# Side-chain swaps in an antibody against an HNH domain-containing protein

The target is an HNH domain-containing protein, and the sequence used here may be just one domain of it. The site the antibody faces combines a proline-rich loop with helical stretches that carry several arginines.

Target sequence: MPFASTTIRDRRRAEVRRRDGDAPCALQITADCQALGGEIDYDARPPHPRSFTVDHIVSSDEALRLGWSQAEADALDNCQAACRQCNRAKSSGAKPVDPIRVSYVNPRFI

Starting antibody Fv, heavy and light variable domains: VH: QVQLVQSGAEVKKPGASVKVSCKASGYTFTDYWIHWVRQAPGQGLEWMGYIIPGTGDTKYNEKFRGKATMTSDTSASTAYMELSSLRSDDTAVYYCARSEDDYVYFDYWGQGTTVTVSS VL: DIVMTQSPSTLSASVGDRVTITCKASQDIDNFLAWYQQKPGKAPKLLISDASNLQSGVPSRFSGSGSGTEFTLTISSLQPDDFATYFCQQDWDAPLTFGQGTKLEIK

Here is the predicted structure of the unmutated complex.
Amino acid sequence: MPFASTTIRDRRRAEVRRRDGDAPCALQITADCQALGGEIDYDARPPHPRSFTVDHIVSSDEALRLGWSQAEADALDNCQAACRQCNRAKSSGAKPVDPIRVSYVNPRFI
Amino acid sequence: QVQLVQSGAEVKKPGASVKVSCKASGYTFTDYWIHWVRQAPGQGLEWMGYIIPGTGDTKYNEKFRGKATMTSDTSASTAYMELSSLRSDDTAVYYCARSEDDYVYFDYWGQGTTVTVSS
Amino acid sequence: DIVMTQSPSTLSASVGDRVTITCKASQDIDNFLAWYQQKPGKAPKLLISDASNLQSGVPSRFSGSGSGTEFTLTISSLQPDDFATYFCQQDWDAPLTFGQGTKLEIK
């Protein structure tokens, strides 16, 4: 998921953690993630598949098509918690095996 | 141009230790992780672990816990790996390699450091 | 640990041949797979990431495919420079693991 820089991505990751606490993975694309109810292991580090990462709600490509700047695409209100496995799966175009029920709704989409 | 340059070959006796260096250039050292990978003679590749240069955090393959110690010096853009209590089966080529944090494949490698342990 | 098994272990081929090397994971790793080329006395060189993404500067005759548990590296028209050992590597979980290698030799 292309942020403008690793510094910006790491800041957003920390901000999402503070905002959302122990929120489950917002993506829940893979069967493993769905079986665990979106559990993120916030103490784990890559390459652990359950480790915490930050995901663009509106992808950088879609944000560009919508006329967003990079800064708007990288804004905190366009960021959500995801497990590493699902974040990588989304980048490859994977879709959830079953419908996802998300318990957290980003205010940007209300 | 990204470059990882390792220290020269080492010949050691059993029981000694060795410290291999890996100097990075051409990129921001703290933006990437440094991994160590070994290759015994005529054999495949084994991942040993990584260090995150900015924080000093490490993760070891359990096979090498207690054998390898990974450190870094951000002011010198250099990563180190020390092998302790050397045995003859520690004879191998040791590579450093870099990765991103989410994409843990190695786009740049050092030239390798041959460590030979013989009596 | 995720075991990566390559086949064949050795492959003999002629310049101009189409060759395929297979890598099988002991569990589903999605597309979390990289391919490396290694020549004697040299470090591995990254060819392909994410199962199919060709790295900059790698000739277009190289391609990768697969997801889940089975992956292939294909060289569409073998060149003299392609005789080397090839490794797959998963980056799904620690410990990171490599296949045992496939040595591509001139016939």

Residues are numbered sequentially along each chain, without an antibody numbering scheme. All structures and binding outcomes here are computed, and none is measured.

In the starting model, the target loop from R45 to P49 meets CDR-H1, CDR-H2 and CDR-L3. Target R84 and R88 lie between CDR-H3 and the light chain, while target T6 and R9 face the heavy chain. Each variant is built on the current lead, the best design so far, and compared with it.

## Light L96→F

Light L96, in CDR-L3, rests against target P47. Predicted binding deteriorates sharply after the swap to phenylalanine.

The variant cannot be placed reliably on the target, so there are no new contacts to read. One possibility is that a rigid ring is too bulky for the space leucine fills. The starting design remains the current lead.

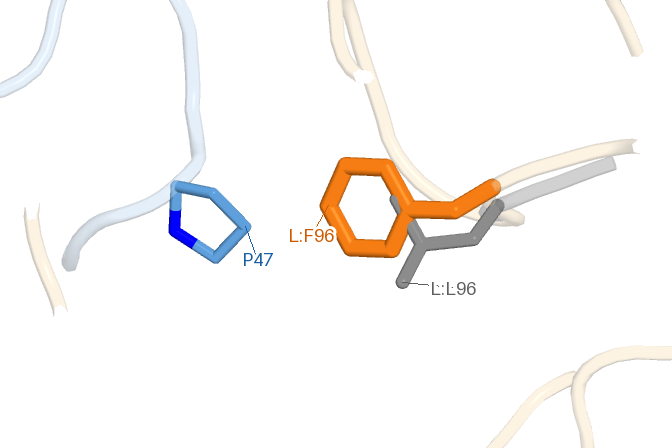
Light L96→F beside target P47, with the old side chain in gray, the new one in orange and the target in blue. These views use one predicted model apiece and draw its polar contacts as dashes; a bond that most other predictions lack is treated as absent in the text.

## Heavy G56→D

Heavy G56, in CDR-H2, makes no lasting contact with the target. If it becomes aspartate, the antibody is expected to bind about equally well.

The aspartate also finds no steady partner. A negative charge probably gains little, even at an arginine-rich site, when it sits out of reach. Glycine stays.

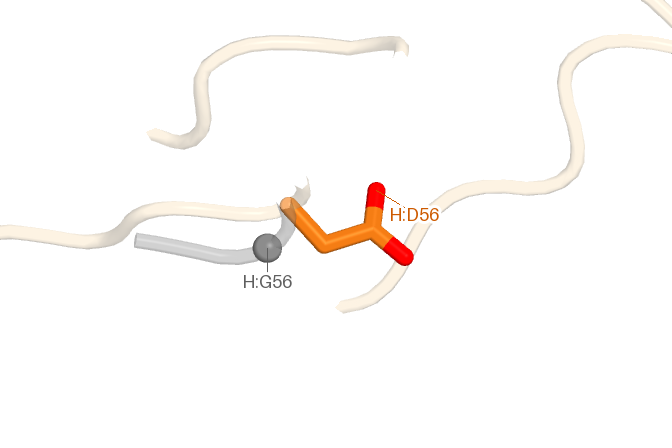
Heavy G56→D, with no target residue near enough to be drawn.

## Heavy T58→P/heavy V104→L

Heavy T58, in CDR-H2, hydrogen-bonds to target R45 through its backbone, and heavy V104, in CDR-H3, only grazes target P47 and R84. With both swaps, predicted binding stays put.

Proline keeps the backbone bond, and leucine settles against target P46 and P47. That added packing may be too modest to matter, or the swaps may offset each other. Neither is carried forward from this variant.

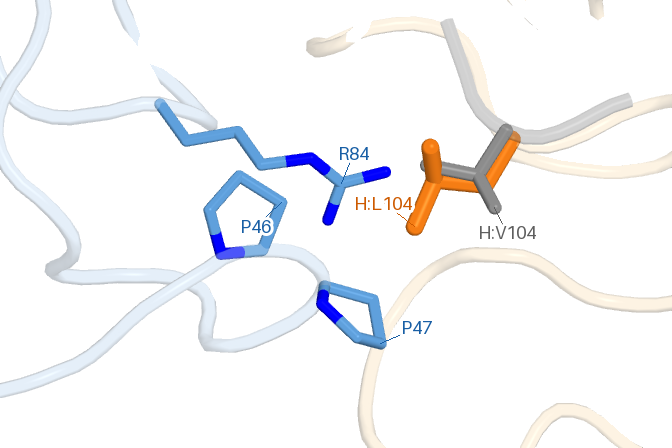
Heavy V104→L with target P46, P47 and R84.

## Heavy V104→F

Here heavy V104, with its glancing contact to target P47 and R84, changes alone. The antibody with phenylalanine is predicted to bind more avidly than the current lead.

The ring lies against target P46 and P47. Elsewhere, heavy Y103 gains a hydrogen bond to target S91, heavy D31 gains one to the backbone of target T6, and heavy D101 packs against target R9. Leucine reaches the same prolines, so the advantage may come from the flat aromatic face, a good partner for proline rings. This variant becomes the current lead.

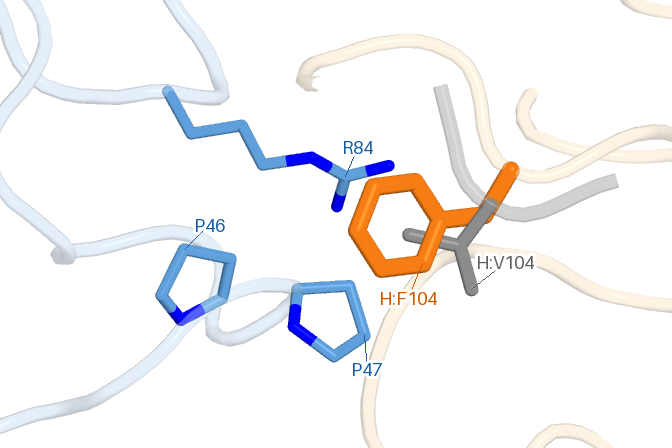
Heavy V104→F with target P46, P47 and R84.

## Light F32→Y

Light F32, in CDR-L1, lies against target R84 and R88. Tyrosine adds a hydroxyl to its ring, and modelled binding deteriorates greatly after the swap.

The ring still meets both arginines, and light L96 gains packing with target P47. Light D30 loses its hydrogen bond to target Q85, though it also escapes a like-charge approach to target D32. These shifts do not readily explain so large a drop; perhaps the hydroxyl has no room or no partner. The swap is dropped.

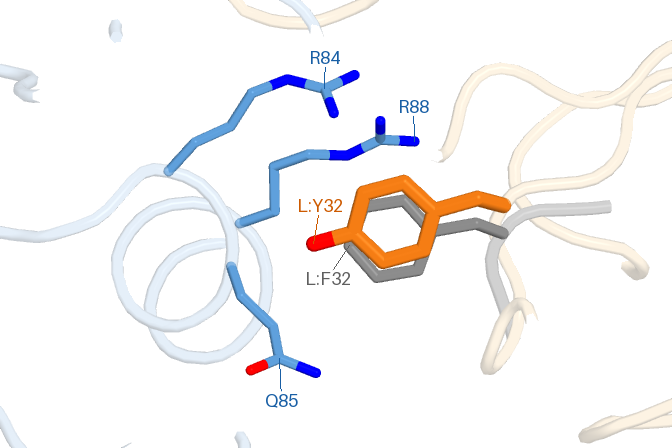
Light F32→Y with target R84, Q85 and R88.

## Light W92→F

Light W92, in CDR-L3, contacts target P49 and Q85, and its backbone hydrogen-bonds to target R84. If it becomes phenylalanine, the antibody is predicted to bind better.

The smaller ring preserves all of these contacts. Light D30 now touches target Q85, light N31 hydrogen-bonds to target S92 and heavy K59 meets target P47, although heavy D102 loses a hydrogen bond to target N87. Trimming the ring plausibly lets neighbouring CDR-L1 settle closer. The current lead now carries light F92 along with heavy F104.

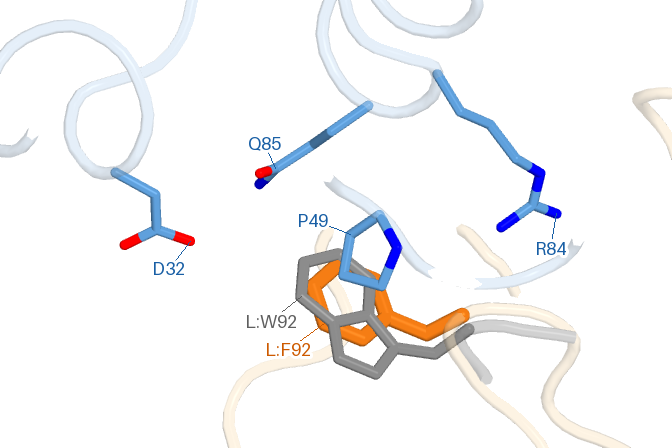
Light W92→F with target D32, P49, R84 and Q85.

## Light D50→T/light D93→T

Light D50, in CDR-L2, forms a salt bridge with target R88, and light D93, in CDR-L3, leans on target P49. With threonine at both positions, computed binding goes down.

Light T50 only brushes target R88 and S92, and light T93 makes just faint contact with target P47, H48 and P49. Heavy T30 also loses its backbone hydrogen bond to target T6. Both swapped positions loosen their hold, so either or both could be responsible. The aspartates stay.

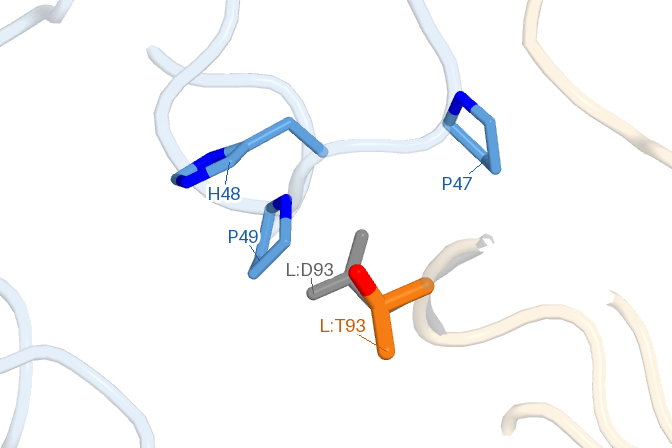
Light D93→T with target P47, H48 and P49.

## Heavy T58→V

Heavy T58 engages target R45 through its backbone, and valine offers a similar shape without the hydroxyl. This variant is expected to bind about as avidly as the current lead.

The hydrogen bond survives, as it does with proline. Because the main chain makes the contact, the side chain probably matters little. The swap is not kept.

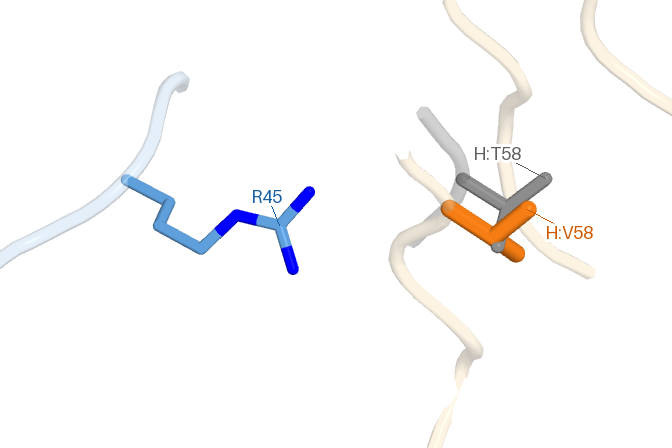
Heavy T58→V with target R45.

## Heavy Y105→W

Heavy Y105, in CDR-H3, is only just within reach of target R88. After the swap to tryptophan, predicted binding remains comparable.

The larger ring still only skims that arginine, which suggests that extra bulk here adds no useful surface against the target. Tyrosine stays.

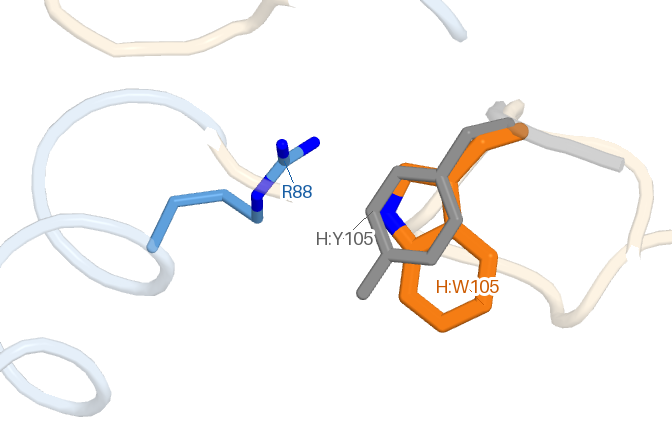
Heavy Y105→W with target R88.

## Heavy D102→W/light D93→I

Heavy D102, in CDR-H3, hydrogen-bonds through its backbone to target R84 and R88, while light D93 rests on target P49. If both swaps are made, the antibody is predicted to bind worse.

Tryptophan keeps the backbone bonds and spreads across target R9, T53, V54 and N87, and isoleucine still meets target P49. However, heavy D101 now sits near the like-charged target D10, and heavy T30 loses its bond to target T6. Trading acidic side chains for hydrophobic ones at a basic site may cost more than the added packing returns, though the two effects cannot be separated. Both swaps are dropped.

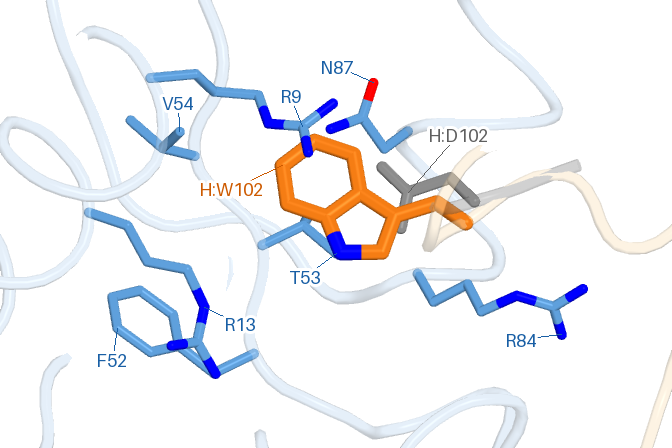
Heavy D102→W with target R9, R13, F52, T53, V54, R84 and N87.

## Heavy Y50→E

Heavy Y50, in CDR-H2, hydrogen-bonds to the backbone of target P46. With glutamate in its place, modelled binding goes down.

Glutamate hardly reaches target P46 and P47, and the bond disappears. Heavy F104 gains contact with target R84, while heavy T30 loses its bond to target T6. The likely problem is that a proline's backbone carbonyl needs a hydrogen-bond donor, which tyrosine supplies and a charged carboxylate cannot. The current lead is unchanged.

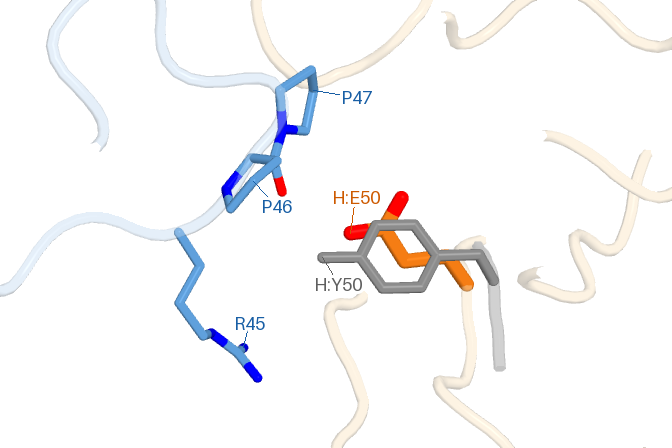
Heavy Y50→E with target R45, P46 and P47.

## Light D50→N

Light D50 pairs with target R88 in a salt bridge, and asparagine is its uncharged counterpart. The variant is predicted to bind about as avidly as the current lead.

Asparagine hydrogen-bonds to the same arginine, so a well-placed polar contact appears sufficient without the charge. Threonine, in the earlier paired swap, makes no such bond. Aspartate is retained.

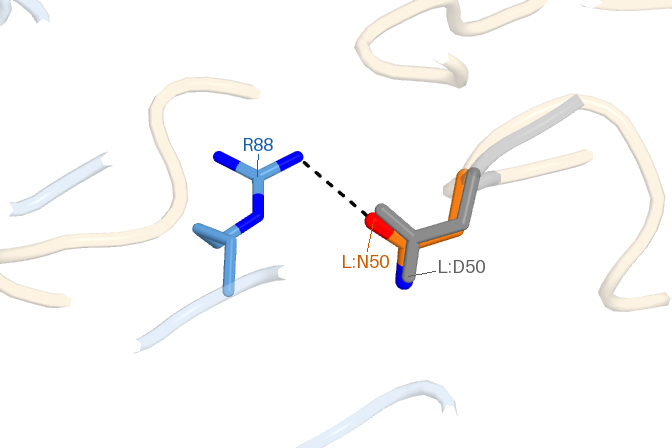
Light D50→N with target R88.

## Light F32→W

In the current lead, light F32 nestles against target R84, Q85 and R88. Computed binding deteriorates steeply after the swap to tryptophan.

The new ring touches the same residues, but its neighbours lose ground. The hydrogen bonds from heavy Y103 to target S91 and from light N31 to target S92 vanish, as does the packing of light D30 against target Q85. Together with the tyrosine result, this suggests a snug space where enlarging phenylalanine disturbs the surrounding fit. Phenylalanine stays.

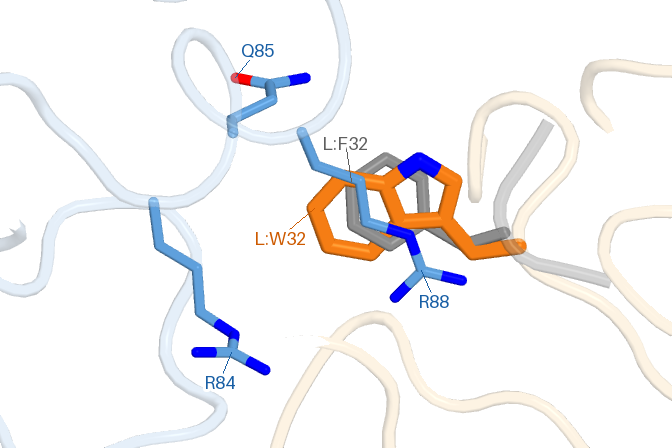
Light F32→W with target R84, Q85 and R88.

## Heavy Y103→E/light F92→L

Heavy Y103, in CDR-H3, lies against target R88 and hydrogen-bonds to target S91. Light F92 touches target P49 and Q85, with a backbone bond to target R84. If both are swapped, the antibody is expected to bind worse.

Glutamate still contacts target R88, but forms no salt bridge and loses the serine bond. Leucine keeps the contacts of the ring it replaces. Farther away, heavy T30 and D31 lose contacts with target T6, and heavy K59 approaches the like-charged target R45. Losing either aromatic ring could contribute, and neither swap is kept.

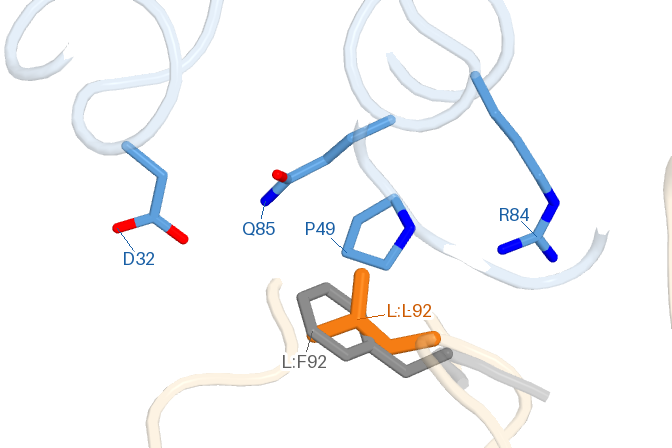
Light F92→L with target D32, P49, R84 and Q85.

## Heavy T58→P/heavy D101→Y

Heavy T58 makes its backbone bond to target R45, and heavy D101, in CDR-H3, both packs against target R9 and forms a salt bridge with it. With these swaps, predicted binding goes up.

Proline preserves the backbone bond. Tyrosine gives up the salt bridge but stays against target R9 and extends to target M1. Heavy K59 shifts from target P47 to R45. Heavy D31 gains contact with target S5 and trades a side-chain bond to target T6 for a backbone one, while heavy T30 loses its own bond there.

Earlier variants that alter heavy T58 are roughly neutral, which hints at a role for the tyrosine's broader surface, but neither swap is tested alone. The pair is carried forward together.

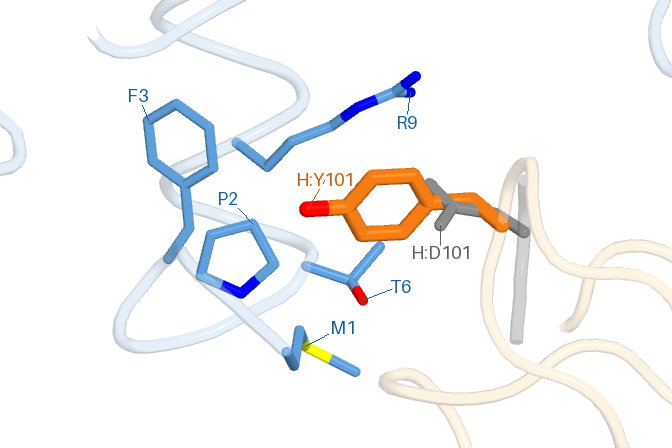
Heavy D101→Y with target M1, P2, F3, T6 and R9.

## The resulting design

The best design overall carries heavy T58→P/heavy D101→Y/heavy V104→F/light W92→F. It is predicted to bind far better than the starting antibody, and its interface is modelled with confidence.

Final sequence: VH: QVQLVQSGAEVKKPGASVKVSCKASGYTFTDYWIHWVRQAPGQGLEWMGYIIPGTGDPKYNEKFRGKATMTSDTSASTAYMELSSLRSDDTAVYYCARSEYDYFYFDYWGQGTTVTVSS VL: DIVMTQSPSTLSASVGDRVTITCKASQDIDNFLAWYQQKPGKAPKLLISDASNLQSGVPSRFSGSGSGTEFTLTISSLQPDDFATYFCQQDFDAPLTFGQGTKLEIK

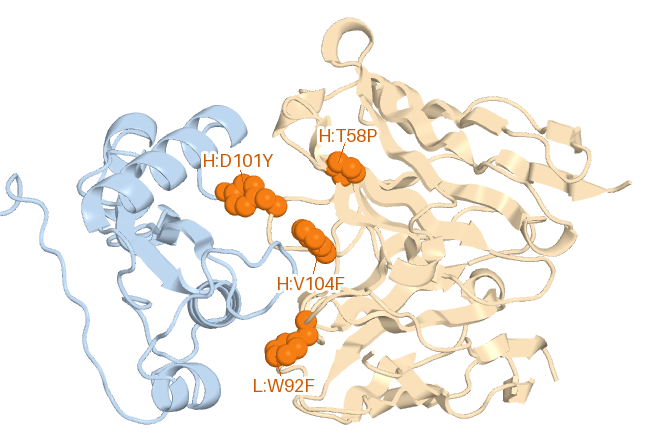
The whole final complex, with the target in pale blue, the antibody in pale orange and the side chains that differ from the start as orange spheres.

## What this target wants from a binder

Along the target's proline-rich loop, the predictions favor closely fitted packing. Phenylalanine at heavy 104 covers target P46 and P47, supported by heavy W33 and light L96, and phenylalanine is preferred to tryptophan at light 92, beside target P49. Heavy 50 appears to need a donor, such as tyrosine, that reaches the loop's backbone.

Around target R84 and R88, they favor a mix of rings and polar partners: phenylalanine at light 32, and aspartate or asparagine at light 50. The best design also keeps heavy D102, heavy Y103 and light D93, which are swapped only in pairs, and the salt bridges of light D91, which is never varied. Near target M1 and R9, tyrosine at heavy 101 is favored when accompanied by proline at heavy 58.

Swaps at heavy 56 and heavy 105, or at heavy 58 alone, make little predicted difference. The predictions argue against glutamate at heavy 50, and against assuming that more negative charge or more contact must help. Above all, they favor leaving light F32 and light L96 at their present size, since every enlargement tried there carries a large predicted cost.